The nanobody covered a patch of a bacterial YlxR domain-containing protein where a helical stretch, its following loop and a neighbouring strand present nonpolar side chains among glutamates. All structures here were predicted, and every outcome rests on a computed assessment of the interface, with nothing measured.

Target: MKHVPIRRCVSCRRTAPKHELLRFTRQRDPATGAWRVMLDPTQKLPGRGAYLCPRRECVQQAMKKRLLDKALRTAVPRELLEPLLMEGVEGQAFVSAKKQKHSNGG

Starting nanobody: EVQLQESGGGLVQAGGSLRLSCAASGSISDFLIMGWYRQAPGKQREVVAVIFNNGVTNYVDSVKGRFTISRDNAKNTVYLQMNSLKPEDTAVYYCNVIHLNRGGEMEWGKGTLVTVSS

Predicted starting complex, target first:
């Protein structure tokens, strides 16, 4: 009966347990002082996160509309997202938990 | 914190082959996504091929059937076999990794030049 943190996809706006979503975060690069955006598959990095469904359509919309850039308030390198768009992320082992856990369709 | 060292670039005639290597200073089992990108003069850097930690591979359409990405976990090395090279494949090729956990950021090699003459 433990509560699981709920998060919202920046693209489709659905809510889900956070481990069913891809997490992106930003960290300060100590060498340049600039923000660096990171994919955070284990969801253990500190800082504000932005969340995205592991689906091609959600990744595509986030790239097109710069939704992660807005949520993280810094530029998100296109190269970080391109691999996710090529394959889709539903079948990849890097989703932090089983994507079907506690899923009731929303 | 991971160092990436590319090798295998050079000059080749159209129709020829090259094999690029990217040696990592740490275990590649720590990487979520490993890949090759390229940047031609005057163009933005684009993805070429990726291999995920579960072994799944993917390619940009322009190289499908000609390029093969692979890895050797024992050697901590990622390869790009490039066959049937065309002049439009001319670019600086960059090795890239995305960490599974630590640091979480993309790490880039310094690049290796591939020139395909007609």
């Amino acid at each position: 009966m433990k509560h699981v943190p709920i998060r919202r996809c920046v693209s489709c706006r659905r809510t889900a347990p956070k481990h069913e979503l891809l997490r992106f975060t930003r960290q300060r690069d100590p060498a340049t002082g600039a923000w660096r955006v990171m994919l955070d598959p284990t969801q253990k990095l500190p800082g504000r996160g932005a969340y995205l469904c592991p689906r091609r359509e959600c990744v595509q919309q986030a790239m097109k509309k710069r939704l992660l850039d807005k949520a993280l308030r810094t530029a998100v390198p296109r190269e970080l997202l391109e691999p996710l768009l090529m394959e889709g992320v539903e079948g990849q082992a890097f989703v932090s938990a089983k994507k079907q856990k506690h899923s009731n369709g929303g | 914190e991971v160092q990436l060292q590319e090798s295998g670039g050079g000059l080749v005639q159209a129709g020829g082959s090259l094999r690029l290597s990217c040696a990592a200073s740490g275990s590649i089992s720590d990487f979520l996504i490993m890949g090759w990108y390229r940047q031609a003069p005057g163009k933005q850097r684009e993805v070429v091929a990726v291999i995920f930690n579960n072994g799944v591979t993917n390619y940009v359409d322009s190289v499908k059937g000609r390029f093969t990405i692979s890895r050797d976990n024992a050697k901590n090395t990622v390869y790009l076999q490039m066959n049937s090279l065309k002049p439009e494949d001319t670019a600086v090729y960059y090795c890239n990794v995305i960490h599974l956990n630590r640091g979480g950021e993309m790490e880039w090699g310094k690049g290796t030049l591939v020139t395909v003459s007609s």

Numbering runs sequentially along each chain and follows no antibody scheme. Edits were always to the binder, and each step was made on and compared with the template, the best design so far.

The first step was Val56Ile + Met106Ile. Val56 in CDR2 grazed target Glu87 and Gln92, while Met106 in CDR3 lay against target Glu79 and Leu80. The predicted loss was large. No reliable binding arrangement emerged, leaving the cause open.

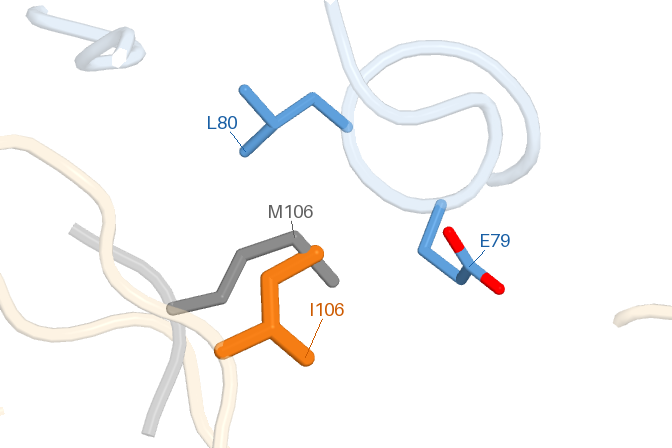
Met106Ile beside target Glu79 and Leu80, with the old side chain gray, the new one orange and target residues blue. Dashes in these pictures mark polar contacts in a single prediction; the text follows the consensus of the predictions, so the two can differ.

Next came Asn54Ser + Asn58Thr + Asn101Gln + Gly104Tyr. In CDR2, Asn54 hydrogen-bonded to target Gln92 and Asn58 rested on target Met86. In CDR3, Asn101 had no steady partner and Gly104 brushed target Met38 and Leu39. A loss was predicted. The placement became uncertain, possibly because the shorter serine weakened the hydrogen bond or the tyrosine lacked room.

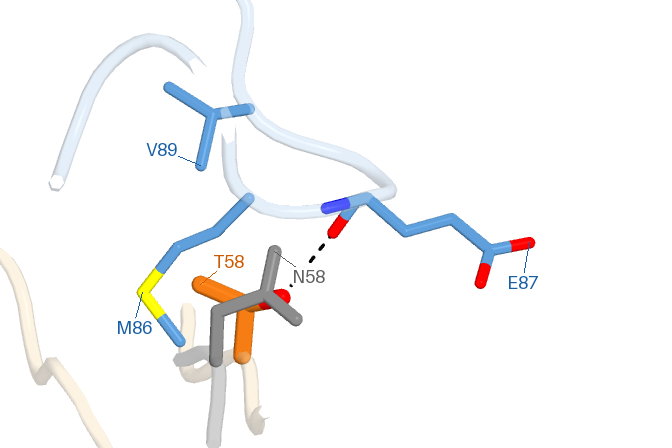
Asn58Thr near target Met86, Glu87 and Val89.

Asn53Asp + Asn54Gly + Val56Ile + Met106Ile combined the earlier isoleucines with edits to Asn53, which skimmed target Ala93, and Asn54, the partner of target Gln92. This brought a large predicted loss and no dependable pose. The isoleucine pair had already done likewise, so little could be learned about the additions.

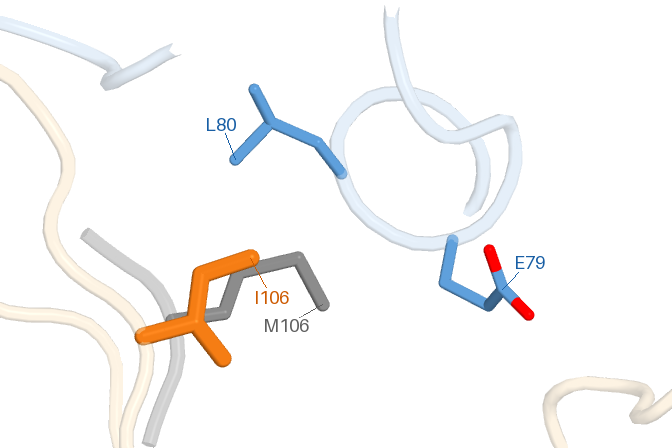
Met106Ile overlaid on the template's pose, with target Glu79 and Leu80.

Phe52Leu + Gly103Val altered a CDR2 ring lying on target Gln92 and Phe94, and a CDR3 glycine at the edge of target Met38 and Leu45. The predicted loss was again large, with the binder's position unresolved. Leucine may have been a poor substitute for a broad aromatic face.

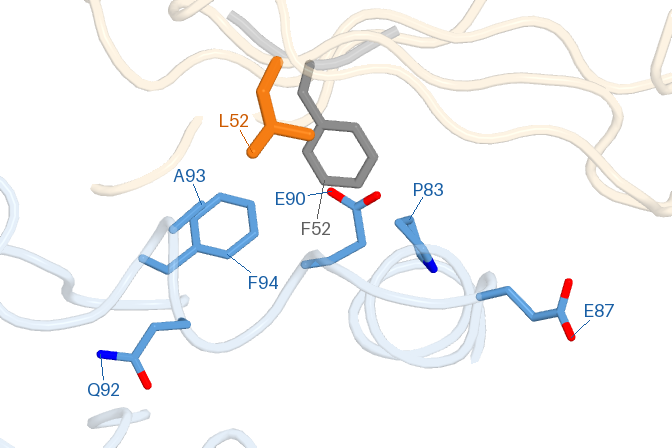
Phe52Leu among target Pro83, Gln92 and Phe94.

In Leu32Trp + Asn54His + Asn58Met + Met106Arg, every replaced residue had a partner. Leu32 in CDR1 nestled against target Leu39, Pro41 and Phe94, while Asn54 met target Gln92, Asn58 target Met86, and Met106 target Glu79 and Leu80. A large predicted loss followed, without a trustworthy pose. Tryptophan may have overfilled the leucine's site.

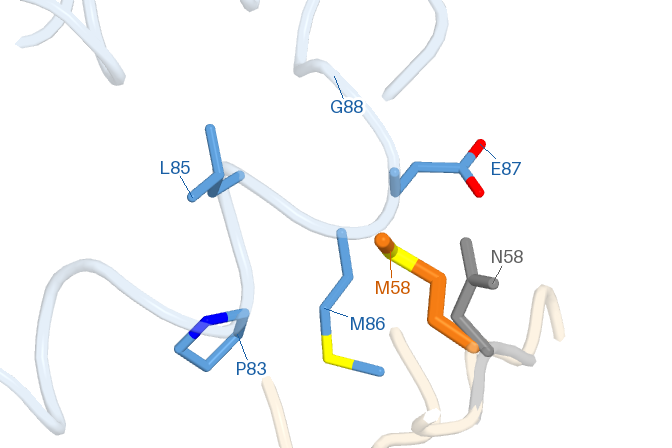
Asn58Met overlaid on the template's pose, near target Met86 and Glu87.

Thr57Lys + Gly104Leu changed a CDR2 threonine with no lasting contact and the glycine beside target Met38 and Leu39. The result was a large predicted loss, with no settled pose. Since neither old residue touched much, lost contacts hardly explained it; the loop may have needed glycine's flexibility.

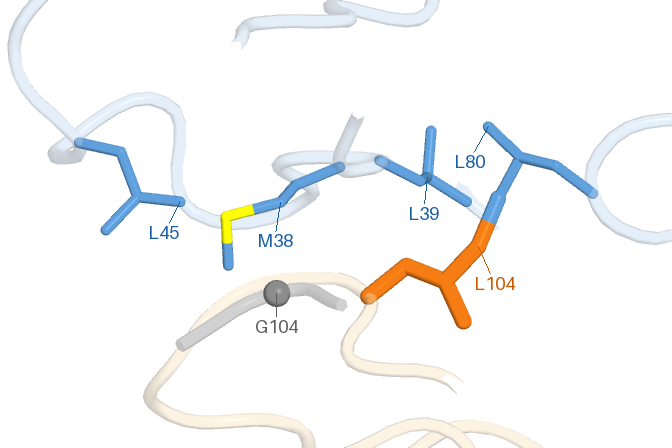
Gly104Leu near target Met38, Leu39 and Leu45.

Asn58Arg + Leu100Asn replaced the asparagine on target Met86 and a CDR3 leucine on target Pro41. The pair gave a large predicted gain and became the template. Arg58 lay along target Met86 and Glu87 and formed a salt bridge with target Glu90. Asn100 only grazed Pro41, and binder Phe52 picked up target Pro83. Arginine's long stem and positive tip plausibly suited this greasy but acidic loop, though the edits were never separated.

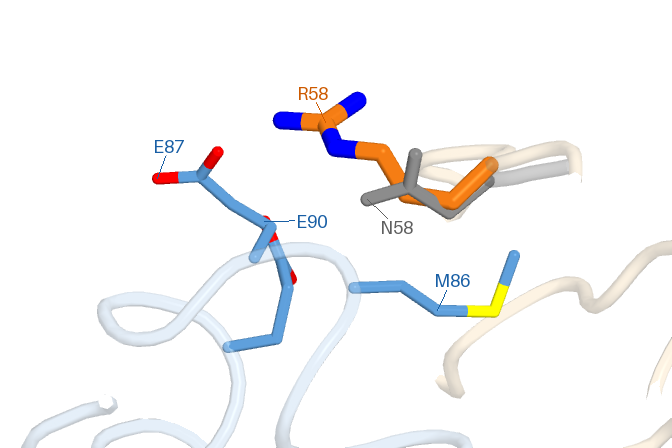
Asn58Arg with target Met86, Glu87 and Glu90.

Phe52Leu + Gly103Leu followed. Phe52 now sat on target Pro83, Glu90 and Phe94, and Gly103 shared a backbone hydrogen bond with target Leu39. The step ended in a predicted loss. The binder shifted, Leu52 moved to target Val89 and Gln92, and both that backbone bond and the Arg58 salt bridge disappeared. A new hydrogen bond from binder Asp30 to target Gln100 apparently did not compensate.

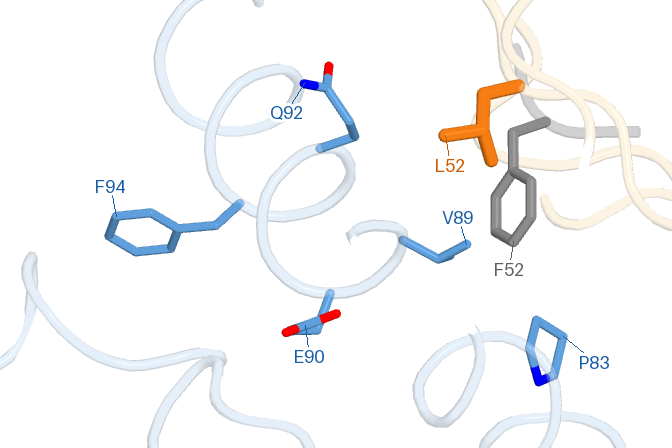
Phe52Leu with target Pro83, Val89, Gln92 and Phe94.

Phe52Tyr + Val56His + Gly104Tyr + Met106Ile revisited that ring, along with Val56 on target Glu90, Gly104 backbone-bonded to target Leu39, and Met106 on target Glu79 and Leu80. The predicted loss was large. Tyr52 moved to target Met86 and Val89, His56 touched little, and Ile106 kept the methionine's partners. Tyr104 retained its backbone bond and reached target Pro41 and Phe94, but binder Leu32 lost Leu39 and Pro41, suggesting competition for one site. Binder Tyr37 also lost its hydrogen bond to target Glu79.

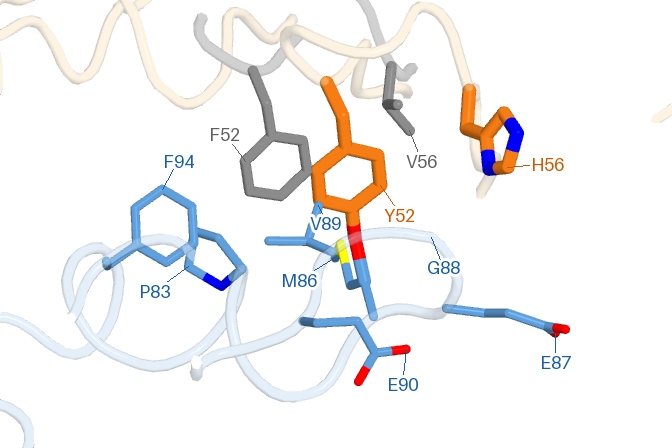
Phe52Tyr and Val56His near target Met86, Glu87, Val89 and Glu90.

Val50Met + Asn54His + Val56Trp + Gly103Arg acted on Val50, which covered target Pro83 and Met86, Asn54 and Val56, both engaging target Glu90, and Gly103, bonded to target Leu39. A large loss was predicted, and no convincing pose remained. Every replacement was bulkier, so crowding was plausible.

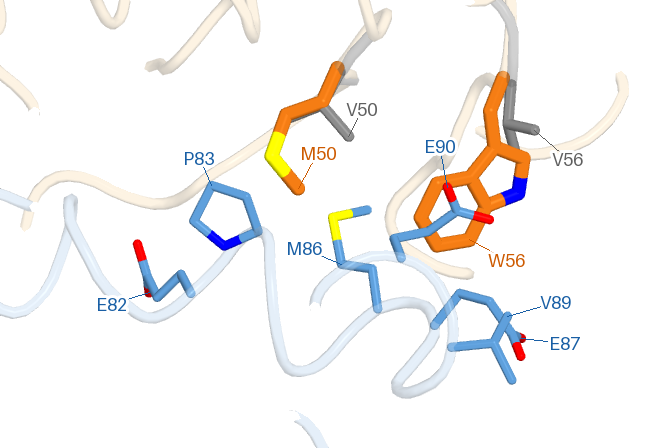
Val56Trp and Val50Met overlaid on the template's pose, near target Pro83, Met86 and Glu90.

Val50Ala + Val56Lys + Tyr59Met + Glu105Trp changed the same valines, a tyrosine brushing target Met86, and a CDR3 glutamate that lay on target Met38 and salt-bridged target Arg36. This produced a predicted gain and was carried forward as the template. Trp105 spread across target Asp29, Arg36 and Met38, while Ala50 and Met59 only skimmed Met86 and Lys56 had no steady partner. Arg58 gave up its Glu90 salt bridge and gained a hydrogen bond to the target's Gly88 backbone. Binder Phe52 reached target Val89, and binder Asp61 came near the like-charged target Glu87. The indole's broad contact may have helped, but the credit belonged to the set.

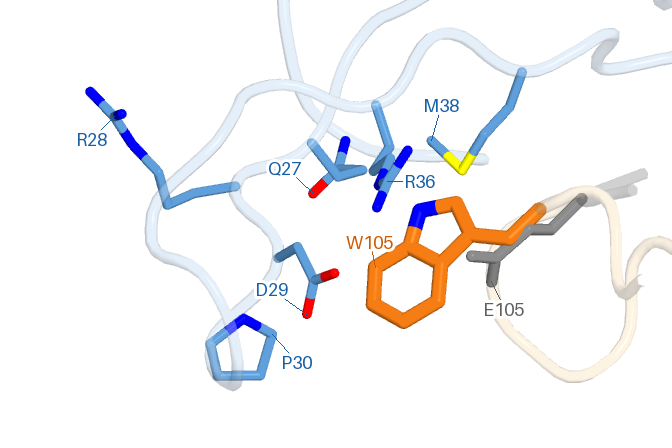
Glu105Trp against target Asp29, Arg36 and Met38.

Leu32Met + Ile33Val + Phe52Leu + Gly103Pro addressed the cluster around target Phe94. Leu32 also touched target Leu39 and Pro41, Ile33 target Pro83, and Phe52 target Pro83 and Val89; Gly103 grazed target Met38 and Leu45. The outcome was a large predicted loss with an uncertain pose. Either a loosened cluster or a proline-stiffened loop could have been responsible.

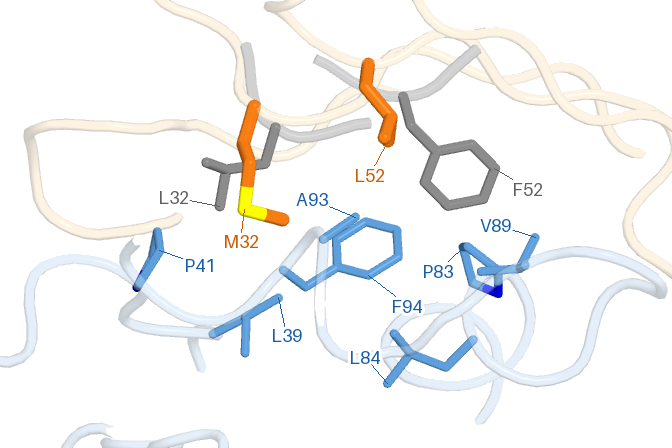
Leu32Met and Phe52Leu around target Leu39, Pro41, Pro83 and Phe94.

Arg58His + Ile98Leu replaced the arginine, which lay on target Met86 and Val89 and hydrogen-bonded to the Glu87 and Gly88 backbone, and a CDR3 isoleucine on target Leu80. A large predicted loss resulted. His58 kept only Met86, and Leu98 merely brushed target Leu39 and Leu80. Binder Leu32, Arg45 and Val47 also lost contacts. Histidine probably could not span the loop as arginine had.

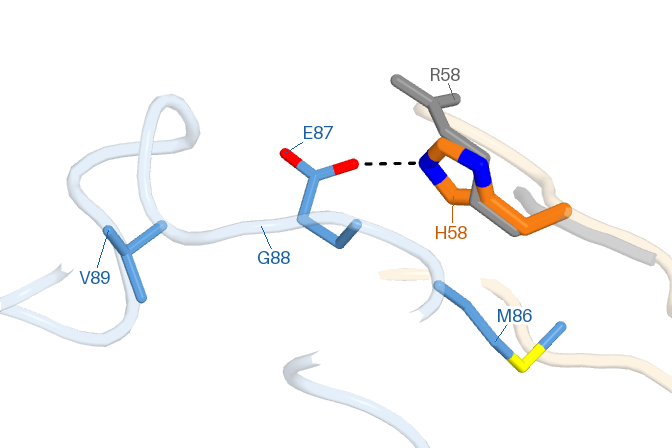
Arg58His beside target Met86, Glu87, Gly88 and Val89.

Arg58Ser + Ile98Lys + Asn100Asp + Trp105Met edited those same residues, plus Asn100, loosely near target Pro41, and Trp105 on target Asp29, Arg36 and Met38. It registered a predicted loss. Ser58 held target Met86 and the Glu87 backbone bond, Lys98 stayed on target Leu80, Asp100 grazed Pro41, and Met105 retained only Arg36. Reduced coverage at 58 and 105 was a likely cause.

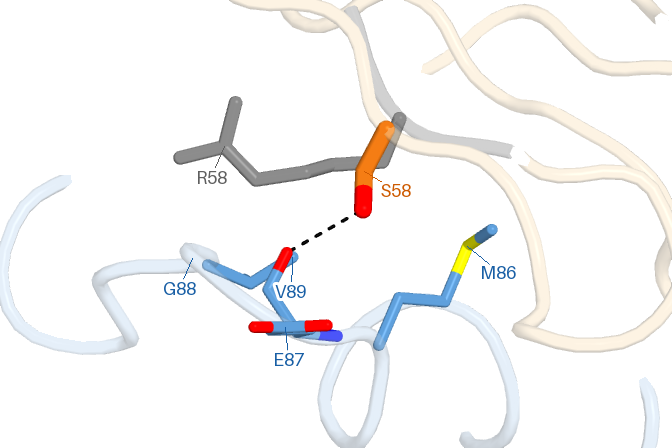
Arg58Ser beside target Met86, Glu87, Gly88 and Val89.

Leu32Val + Gly103Arg changed the leucine on target Leu39, Pro41 and Phe94 and the glycine near target Met38 and Leu45. The prediction was essentially unchanged, and the template stayed. Val32 kept the same partners and Arg103 found no steady one. Binder Phe52 gained target Ala93, while binder Asn53 reached target Phe94 and the Val95 backbone. A smaller aliphatic residue at 32 thus seemed tolerable, and glycine at 103 was not essential here.

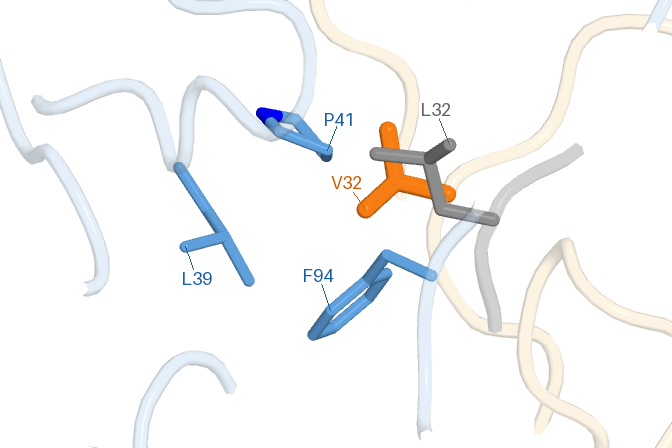
Leu32Val against target Leu39, Pro41 and Phe94.

Ala50Gly + Phe52Val + Arg58Leu + Gly104Leu replaced Ala50, just touching target Met86, Phe52 on target Pro83, Val89 and Phe94, Arg58 along the target's Met86 to Val89 loop, and Gly104 near target Met38 and Leu39. The predicted loss was large, and the binder found no reliable placement. Removing the ring and the arginine's hydrogen bonds together probably cost too much.

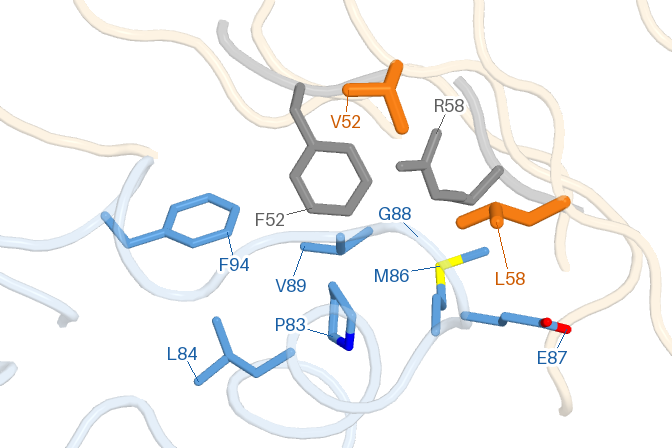
Arg58Leu and Phe52Val near target Pro83, Met86, Val89 and Phe94.

The best design carried Val50Ala + Val56Lys + Asn58Arg + Tyr59Met + Leu100Asn + Glu105Trp. It showed a large predicted gain over the start, with a moderately confident interface.

Final nanobody: EVQLQESGGGLVQAGGSLRLSCAASGSISDFLIMGWYRQAPGKQREVVAAIFNNGKTRMVDSVKGRFTISRDNAKNTVYLQMNSLKPEDTAVYYCNVIHNNRGGWMEWGKGTLVTVSS

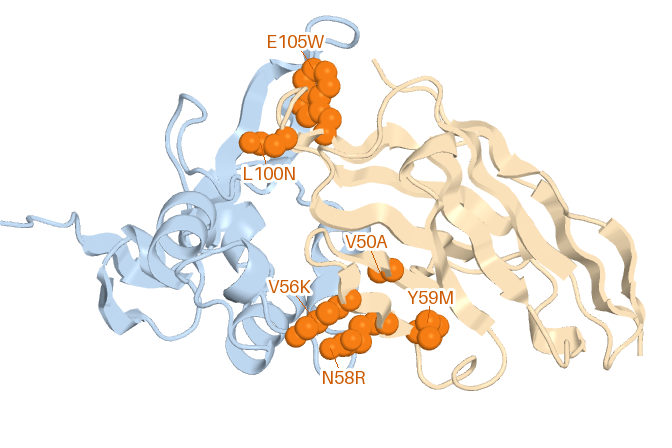
The final complex, with the target pale blue, the binder pale orange and side chains that differ from the start as orange spheres.

On this target, the predictions favored nonpolar cover for Leu39, Pro41, Pro83 and Phe94, supplied by binder Leu32 (or valine), Ile33 and Phe52. They favored arginine at binder 58, long enough to lie on target Met86 and Val89 while donating hydrogen bonds to the loop backbone, and tryptophan at binder 105 over target Asp29, Arg36 and Met38. Binder Ile98 and Met106 covered target Leu80. The framework mattered in the final model too: Tyr37, Arg45 and Trp108 engaged target Glu79, Val47 held target Glu82 and Met86, and Lys64 paired with target Glu87.

The predictions disfavored replacing binder Phe52, Arg58 or Met106, or putting bulk at Gly104, since every such step lost ground. All of these edits came with others, so they remained warnings about combinations, with no single residue shown to be the cause.